Editing a minibinder against a PhoP family regulator

A tryptophan sits beside a phenylalanine in a loop between helices of the target, a PhoP family transcriptional regulator from Nocardioidaceae. A three-helix minibinder of 66 residues was modelled against this site. All structures and outcomes here were computed, and none was tested by experiment.

Target sequence: MIEVQDVRVDPSTRRTWRGDREVVLSRKEFDLVHALIARAGSVVTREELMRDVWGVTFWTSSKTIDVHLGWVRRKLGDDTRQPQLITTIRGQGLRFETSVGADLTGSA

Starting binder: SSEAKRRAIEEFFRKGKAEVERMQRAGASAAEQQRALDKMLDAFEKKHGKKAILDLLEAIVKRFDQ

Predicted starting complex, target first:
Amino acid sequence: MIEVQDVRVDPSTRRTWRGDREVVLSRKEFDLVHALIARAGSVVTREELMRDVWGVTFWTSSKTIDVHLGWVRRKLGDDTRQPQLITTIRGQGLRFETSVGADLTGSA
Amino acid sequence: SSEAKRRAIEEFFRKGKAEVERMQRAGASAAEQQRALDKMLDAFEKKHGKKAILDLLEAIVKRFDQ
């Protein structure tokens, strides 16, 4: 069981919660969230996500990360304008935030 | 979405299937395959616009369990 902020992920059962609400994720949505929350506070590069979540096939594009991120944010109730859970680090990748408003000081 | 957009997406999949088969027969690396798809996606976006590319990306995700 991994818990960061009010998100819990159970890799053995592939179940996810936001607070008291269970959130049903697709296989790839779960793998994306799991890859990020296991490395919470660190940037996971788009290359790492493509390798670890999607594998490497012809039909795999880094643009599909953005499709899944949008779906995940909606399902977790994260704000796409001012995300509190998963942020995009421009030119690098994605980060699962360890606390609400971690970058309010502009240190990022 | 329009009938023209649906036909463009089907054509993309037909061309992509042919390209996959060609590249796999040639022993193309994973990186080469990813670059080829990105080029095809960029060309599709230039020809059909941003709304069409978003629909295509969603179709790829659903069709190939991405």

Each step edited the working design, meaning the best binder so far, and edits were carried forward only when the prediction improved.

The first step, F13->Y, changed a helix 1 residue that lay against target W59. Once it was introduced, the predicted interaction weakened, and the edit was dropped. The variant could not be placed reliably, so no contacts explain the cost of the added hydroxyl.

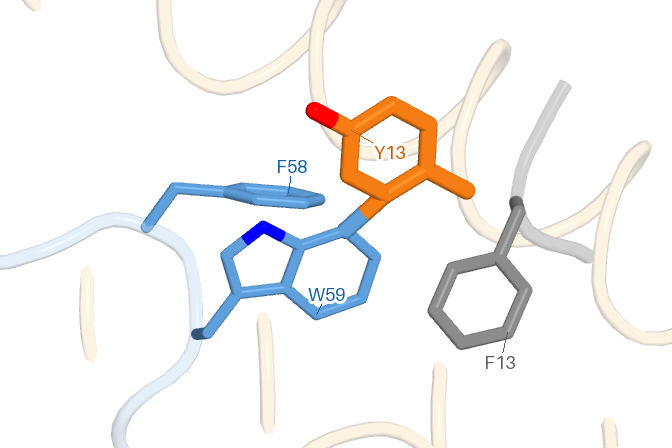
F13->Y near target F58 and W59, with the old side chain gray, the new one orange and target residues blue. The close-ups each come from a single predicted structure, whose polar contacts are dashed; a bond that most other predictions lack is treated as absent in the text.

L37->F changed a helix 2 leucine that touched target F58, W59 and T60. Once it was made, the modelled interaction was strengthened, and the edit was kept. Phenylalanine held those contacts and reached target S61, while binder Q34 gained hydrogen bonds to target T60. The broader ring probably covered the loop better, outweighing contacts lost elsewhere.

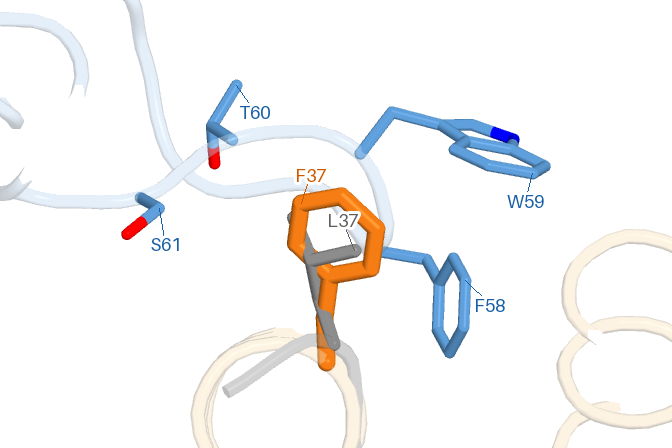
L37->F with target F58, W59, T60 and S61.

The next step paired V20->A, at a contact with target F58, and D65->L, where aspartate had grazed target K28. The resulting complex was predicted to be tighter, and both edits were kept. Binder A20 still met F58. Binder L65 rested on target W54 and T64 and made backbone hydrogen bonds to target W54 and H68, taking over from binder Q66. Leucine plausibly suited this aromatic patch better than a carboxylate, though neither edit was tried alone.

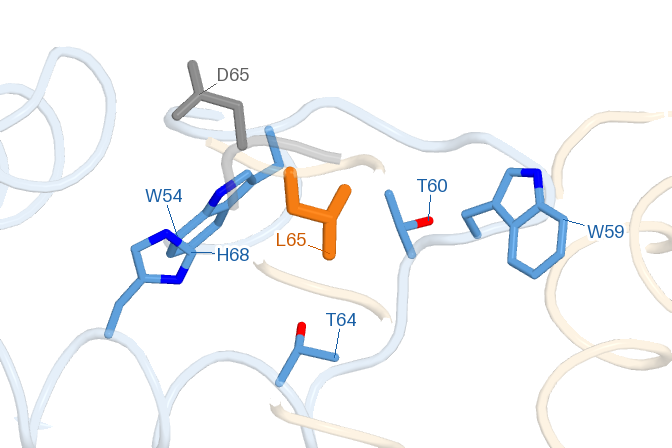
D65->L near target W54, T64 and H68, with the old binder laid onto the new pose.

A30->W enlarged a helix 2 residue touching target V56. Once it was introduced, the predicted interaction persisted about unaltered, and alanine stayed. Tryptophan reached target M50 and hydrogen-bonded to the backbone of target T57, but the binder lost hydrogen bonds to target T60 and S61. Gains and losses may have cancelled.

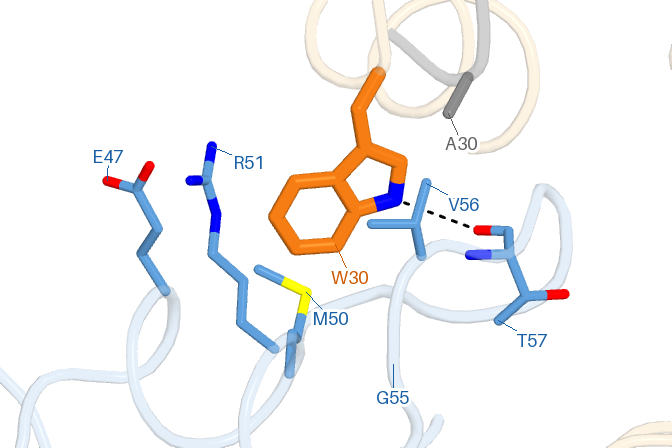
A30->W with target M50, V56 and T57.

In helix 3, I53->E changed a residue with no lasting target contact, and F64->L one that leaned on target W59. Once they were made, the computed interaction was strengthened, and both entered the working design. Binder E53 formed a salt bridge with target K63. Binder L64 stayed on W59, now joined by binder F12 and I60. Charge pairing, a better fit around the tryptophan, or both could account for the gain.

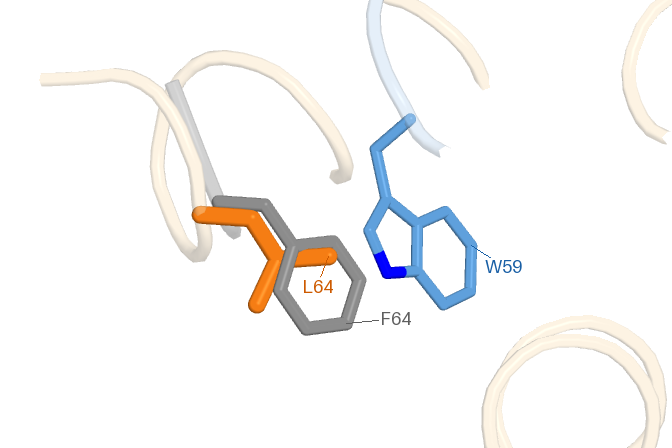
F64->L beside target W59.

A36->F, at the fringe of target F58, came with L57->M, at a contact with target K63. This complex was predicted to be looser than with the working design, and the pair was discarded. Binder F36 met F58 and binder M57 extended to target V67, but contacts with target W59 and T64 were lost elsewhere. The new side chains may have shifted the binder off its earlier seat.

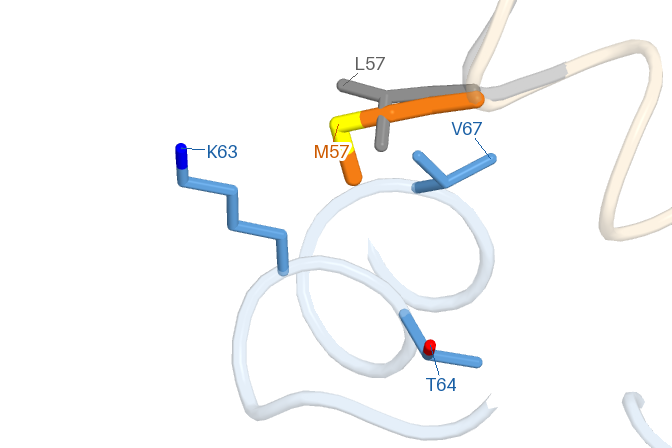
L57->M with target K63, T64 and V67.

A20->Q and E53->R changed the alanine beside target F58 and the glutamate paired with target K63. Once they were introduced, the modelled interaction weakened, and neither was kept. Binder Q20 gained a hydrogen bond to target W59, but R53 brought positive charge close to K63, which also lost a salt bridge to binder D42. Repulsion is a reasonable explanation, although the glutamine may have contributed.

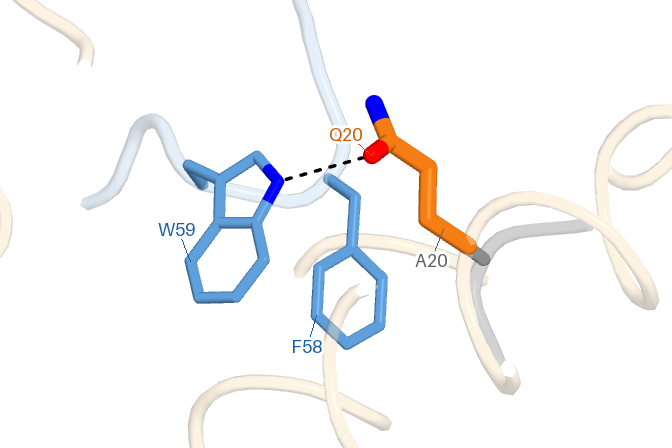
A20->Q beside target F58 and W59.

A30->W was then tried again, with the alanine still touching target V56. Once it was made, the predicted interaction was strengthened, and tryptophan was adopted. It now lay against target E47, M50 and V56, at the cost of a hydrogen bond from binder Q34 to target T60. The binder had acquired E53 and L64 since the earlier attempt, which suggests that an edit's value can depend on changes in another helix.

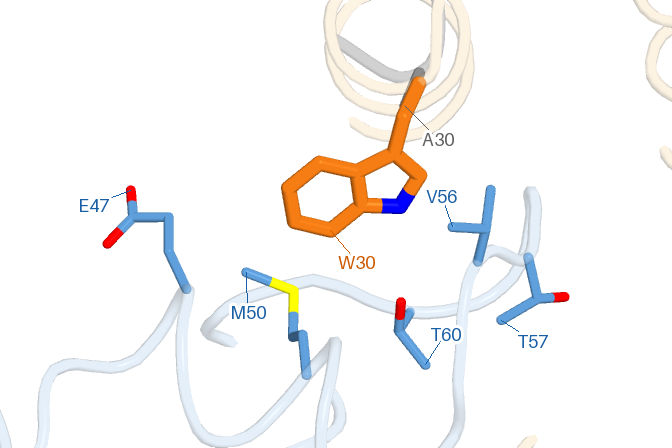
A30->W with target E47, M50 and V56.

F37->V replaced the ring spanning target F58 through S61 and T64, while L64->F changed a contact with target W59. The complex was predicted to be far looser, and both edits were rejected. Binder V37 reached only F58, and binder M40 lost its hold on that residue, whereas F64 still met W59. Valine was probably too short to span the loop, though the paired edit may share the cost.

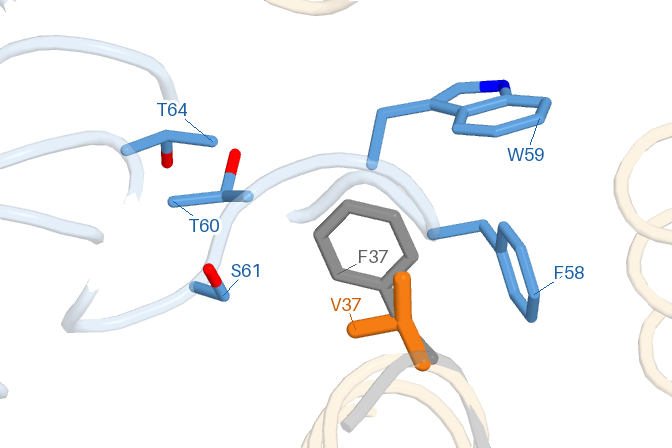
F37->V with target F58, W59, T60, S61 and T64.

F12->M and I60->V both changed residues lying against target W59. Once they were introduced, the computed interaction weakened, and the working design stood. Binder V60 kept its contact, but M12 only skimmed the tryptophan, and binder F37 and V61 both drew away from target T64. Thinning the hydrophobic wall around W59 may have loosened the neighboring packing.

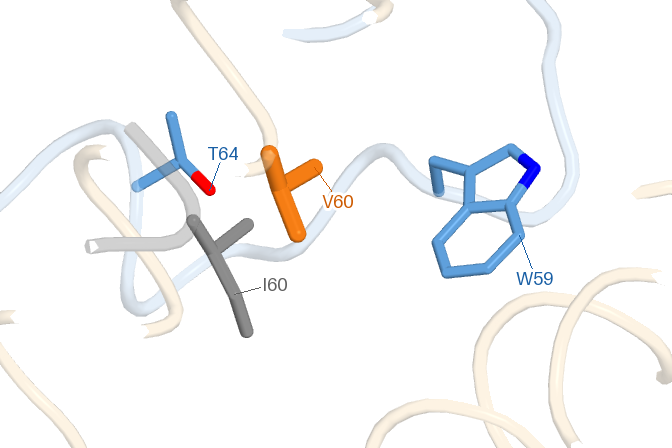
I60->V with target W59 and T64.

Q33->E changed a contact with target F58, and L41->D a residue just brushing target S61 and K63. Once they were made, the predicted interaction was severely undermined, and both were dropped. Binder E33 remained on F58 and D41 formed a salt bridge with K63, but binder F37, M40 and E53 each lost packing. Stripping water from carboxylates near a hydrophobic patch may have cost more than the salt bridge returned.

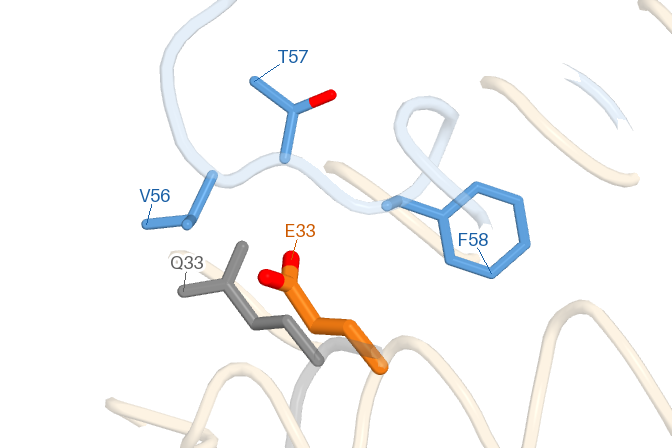
Q33->E with target V56, T57 and F58.

L54->F, at a marginal contact with target V67, was paired with E58->Q, at a binder residue resting on target W71. The modelled complex was likely no different in strength, so neither was kept. Binder F54 still hardly reached V67, and Q58 stayed on W71, suggesting that this contact did not need a charge.

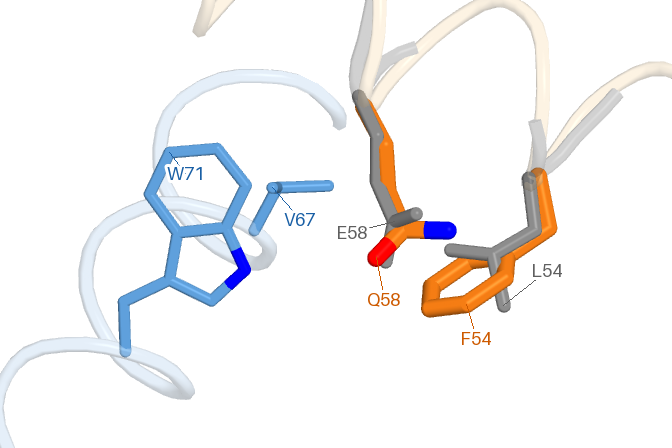
E58->Q and L54->F with target V67 and W71.

F37->L, on its own, put the starting residue back in place of the ring covering target F58 through S61 and T64. Once it was introduced, the predicted interaction weakened, and phenylalanine stayed. Leucine held target F58 and W59 but fell short of T60, S61 and T64. A reversal like this is a useful check, since it showed that the ring still mattered after other positions had changed.

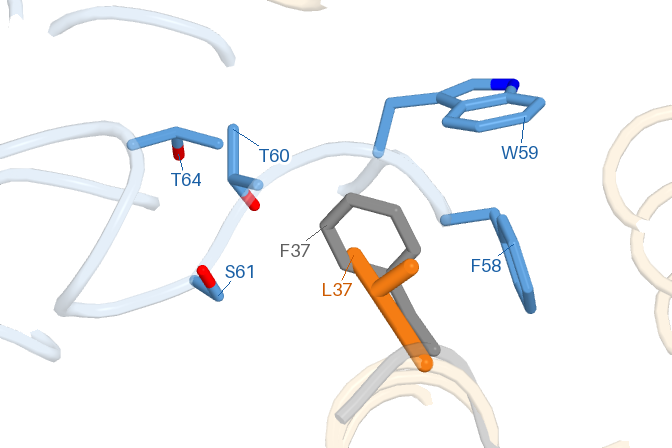
F37->L with target F58, W59, T60, S61 and T64.

K62->I replaced a lysine that scarcely met target W71. Once it was made, the computed interaction was preserved much as in the working design, which retained lysine. Isoleucine settled against W71 while binder L65 lost contact with target T60, possibly an even trade.

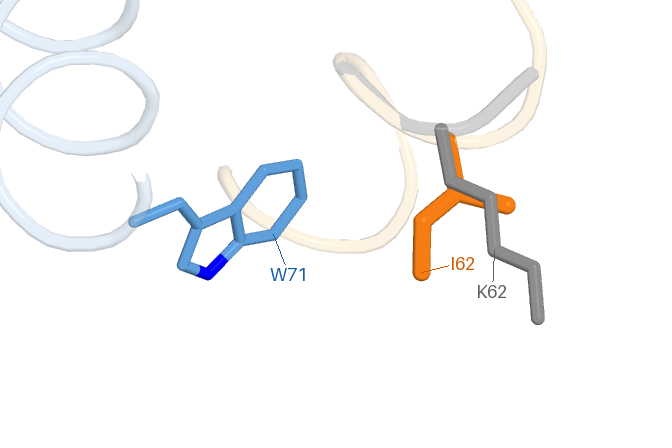
K62->I beside target W71.

Q34->T shortened a residue by then only lightly touching target M50 and T60. The complex was predicted to be about as tight as before, and the edit was left out. Threonine grazed target T57 and T60, and binder M23 gained contact with target F58. Position 34 seemed to contribute little at this stage.

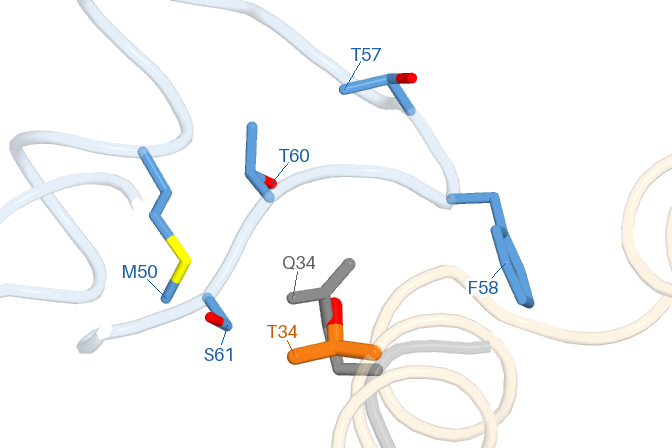
Q34->T with target M50, T57 and T60.

G16->Y changed a glycine at the edge of target F58 and W59, and F37->K the ring lying across that same loop. Once they were introduced, the predicted interaction weakened sharply, and both were discarded. No dependable arrangement of the complex emerged. Tyrosine may have crowded the loop, or lysine may have put charge among its aromatic rings.

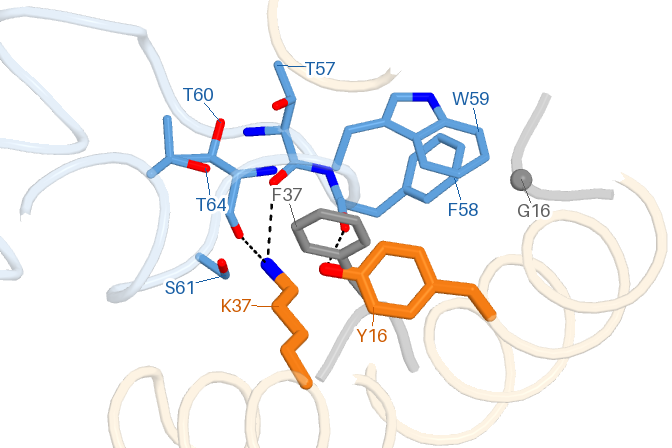
F37->K and G16->Y with target F58, W59 and T60.

E45->A removed a glutamate in slight contact with target K63, while V61->L enlarged a valine nestled among target T64, V67, H68 and W71. Once they were made, the modelled interaction was greatly undermined, and neither was retained. The binder's placement became uncertain, so any reason is conjecture. Leucine may have overfilled a snug site, and losing negative charge near K63 may also have hurt.

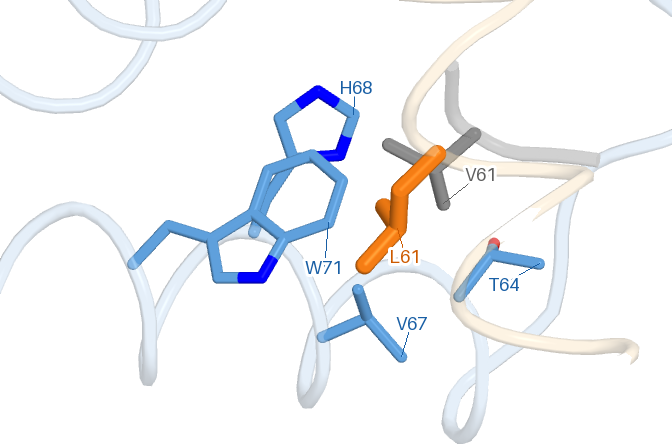
V61->L among target T64, V67, H68 and W71, with the variant laid onto the earlier design's pose.

K17->R and I60->R changed residues near target W59, the lysine glancing off it and the isoleucine lying against it. This complex was predicted to be far looser, and the working design was unchanged. Again there was no trustworthy pose to inspect. Replacing hydrophobic I60 with a long, charged side chain seems the likelier cause, but the edits were not separated.

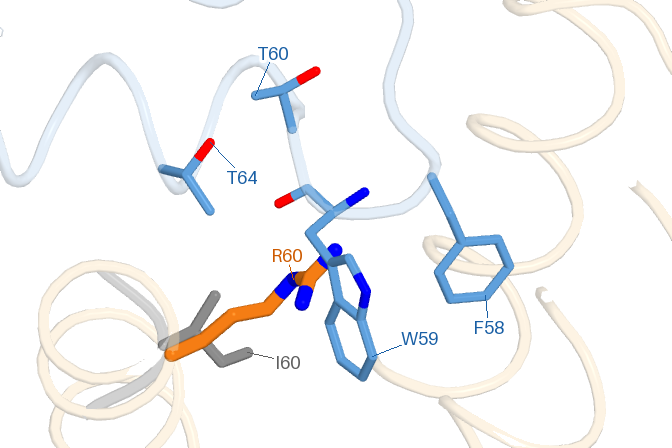
I60->R near target W59 and T64, with the variant laid onto the earlier design's pose.

W30->Q replaced the tryptophan on target E47, M50 and V56, and Q33->Y the glutamine on target F58. Once they were introduced, the predicted interaction strengthened, and both were kept. Binder Q30 hydrogen-bonded to the backbone of target T57, Y33 spread across target V56, T57 and F58, and binder M23 also reached F58. An aromatic ring at 33 with a polar neighbor at 30 apparently suited the loop better than the reverse, though the credit belongs to the pair.

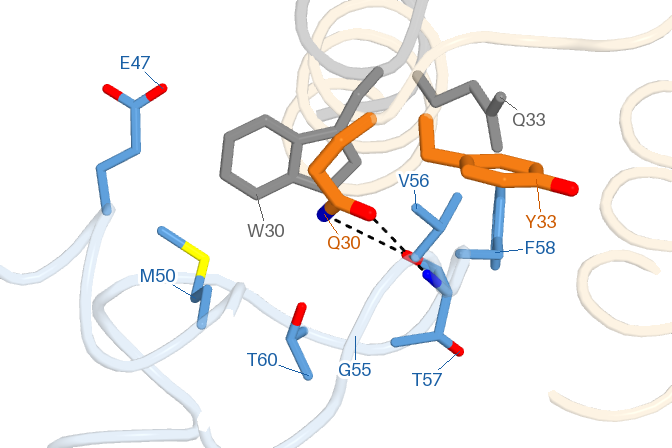
W30->Q and Q33->Y with target M50, V56, T57 and F58.

That working design was the best overall, with a confidently modelled interface and far better predicted binding than the start. Its net edits were V20->A, A30->Q, Q33->Y, L37->F, I53->E, F64->L and D65->L.

Final binder: SSEAKRRAIEEFFRKGKAEAERMQRAGASQAEYQRAFDKMLDAFEKKHGKKAELDLLEAIVKRLLQ

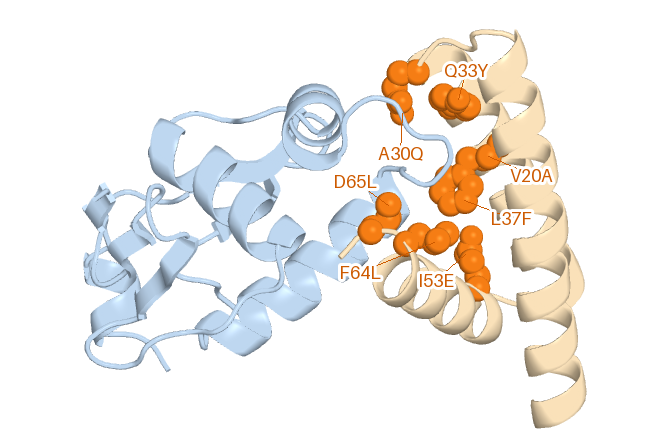
The final complex, with the target pale blue, the binder pale orange and side chains that differ from the start as orange spheres.

The predictions favored a binder that wrapped the target's F58 and W59 in hydrophobic side chains. The clearest preference was for phenylalanine at binder position 37, which beat leucine in both directions of the swap. Binder A20, M23, Y33 and M40 surrounded target F58, with Q30 bonding to the nearby loop backbone, while binder F12, F13, I60 and L64 enclosed target W59. On the target's helices, the favored arrangement had a compact valine at binder 61, leucine at 65 against target W54, and acidic residues at 45 and 53 facing target K63. Most of these preferences came from paired edits or contacts alone and are less certain than the one at 37.

The predictions disfavored smaller side chains at binder 37 and tyrosine at 13. They also went against pairs that put charge beside the aromatic loop at binder 33, 37 or 60, brought arginine up to target K63, or added bulk at binder 16 or 61. Edits at binder 34, 54, 58 and 62 made little difference, and new contacts at the margins tended not to pay when packing around target F58, W59 and T64 was lost.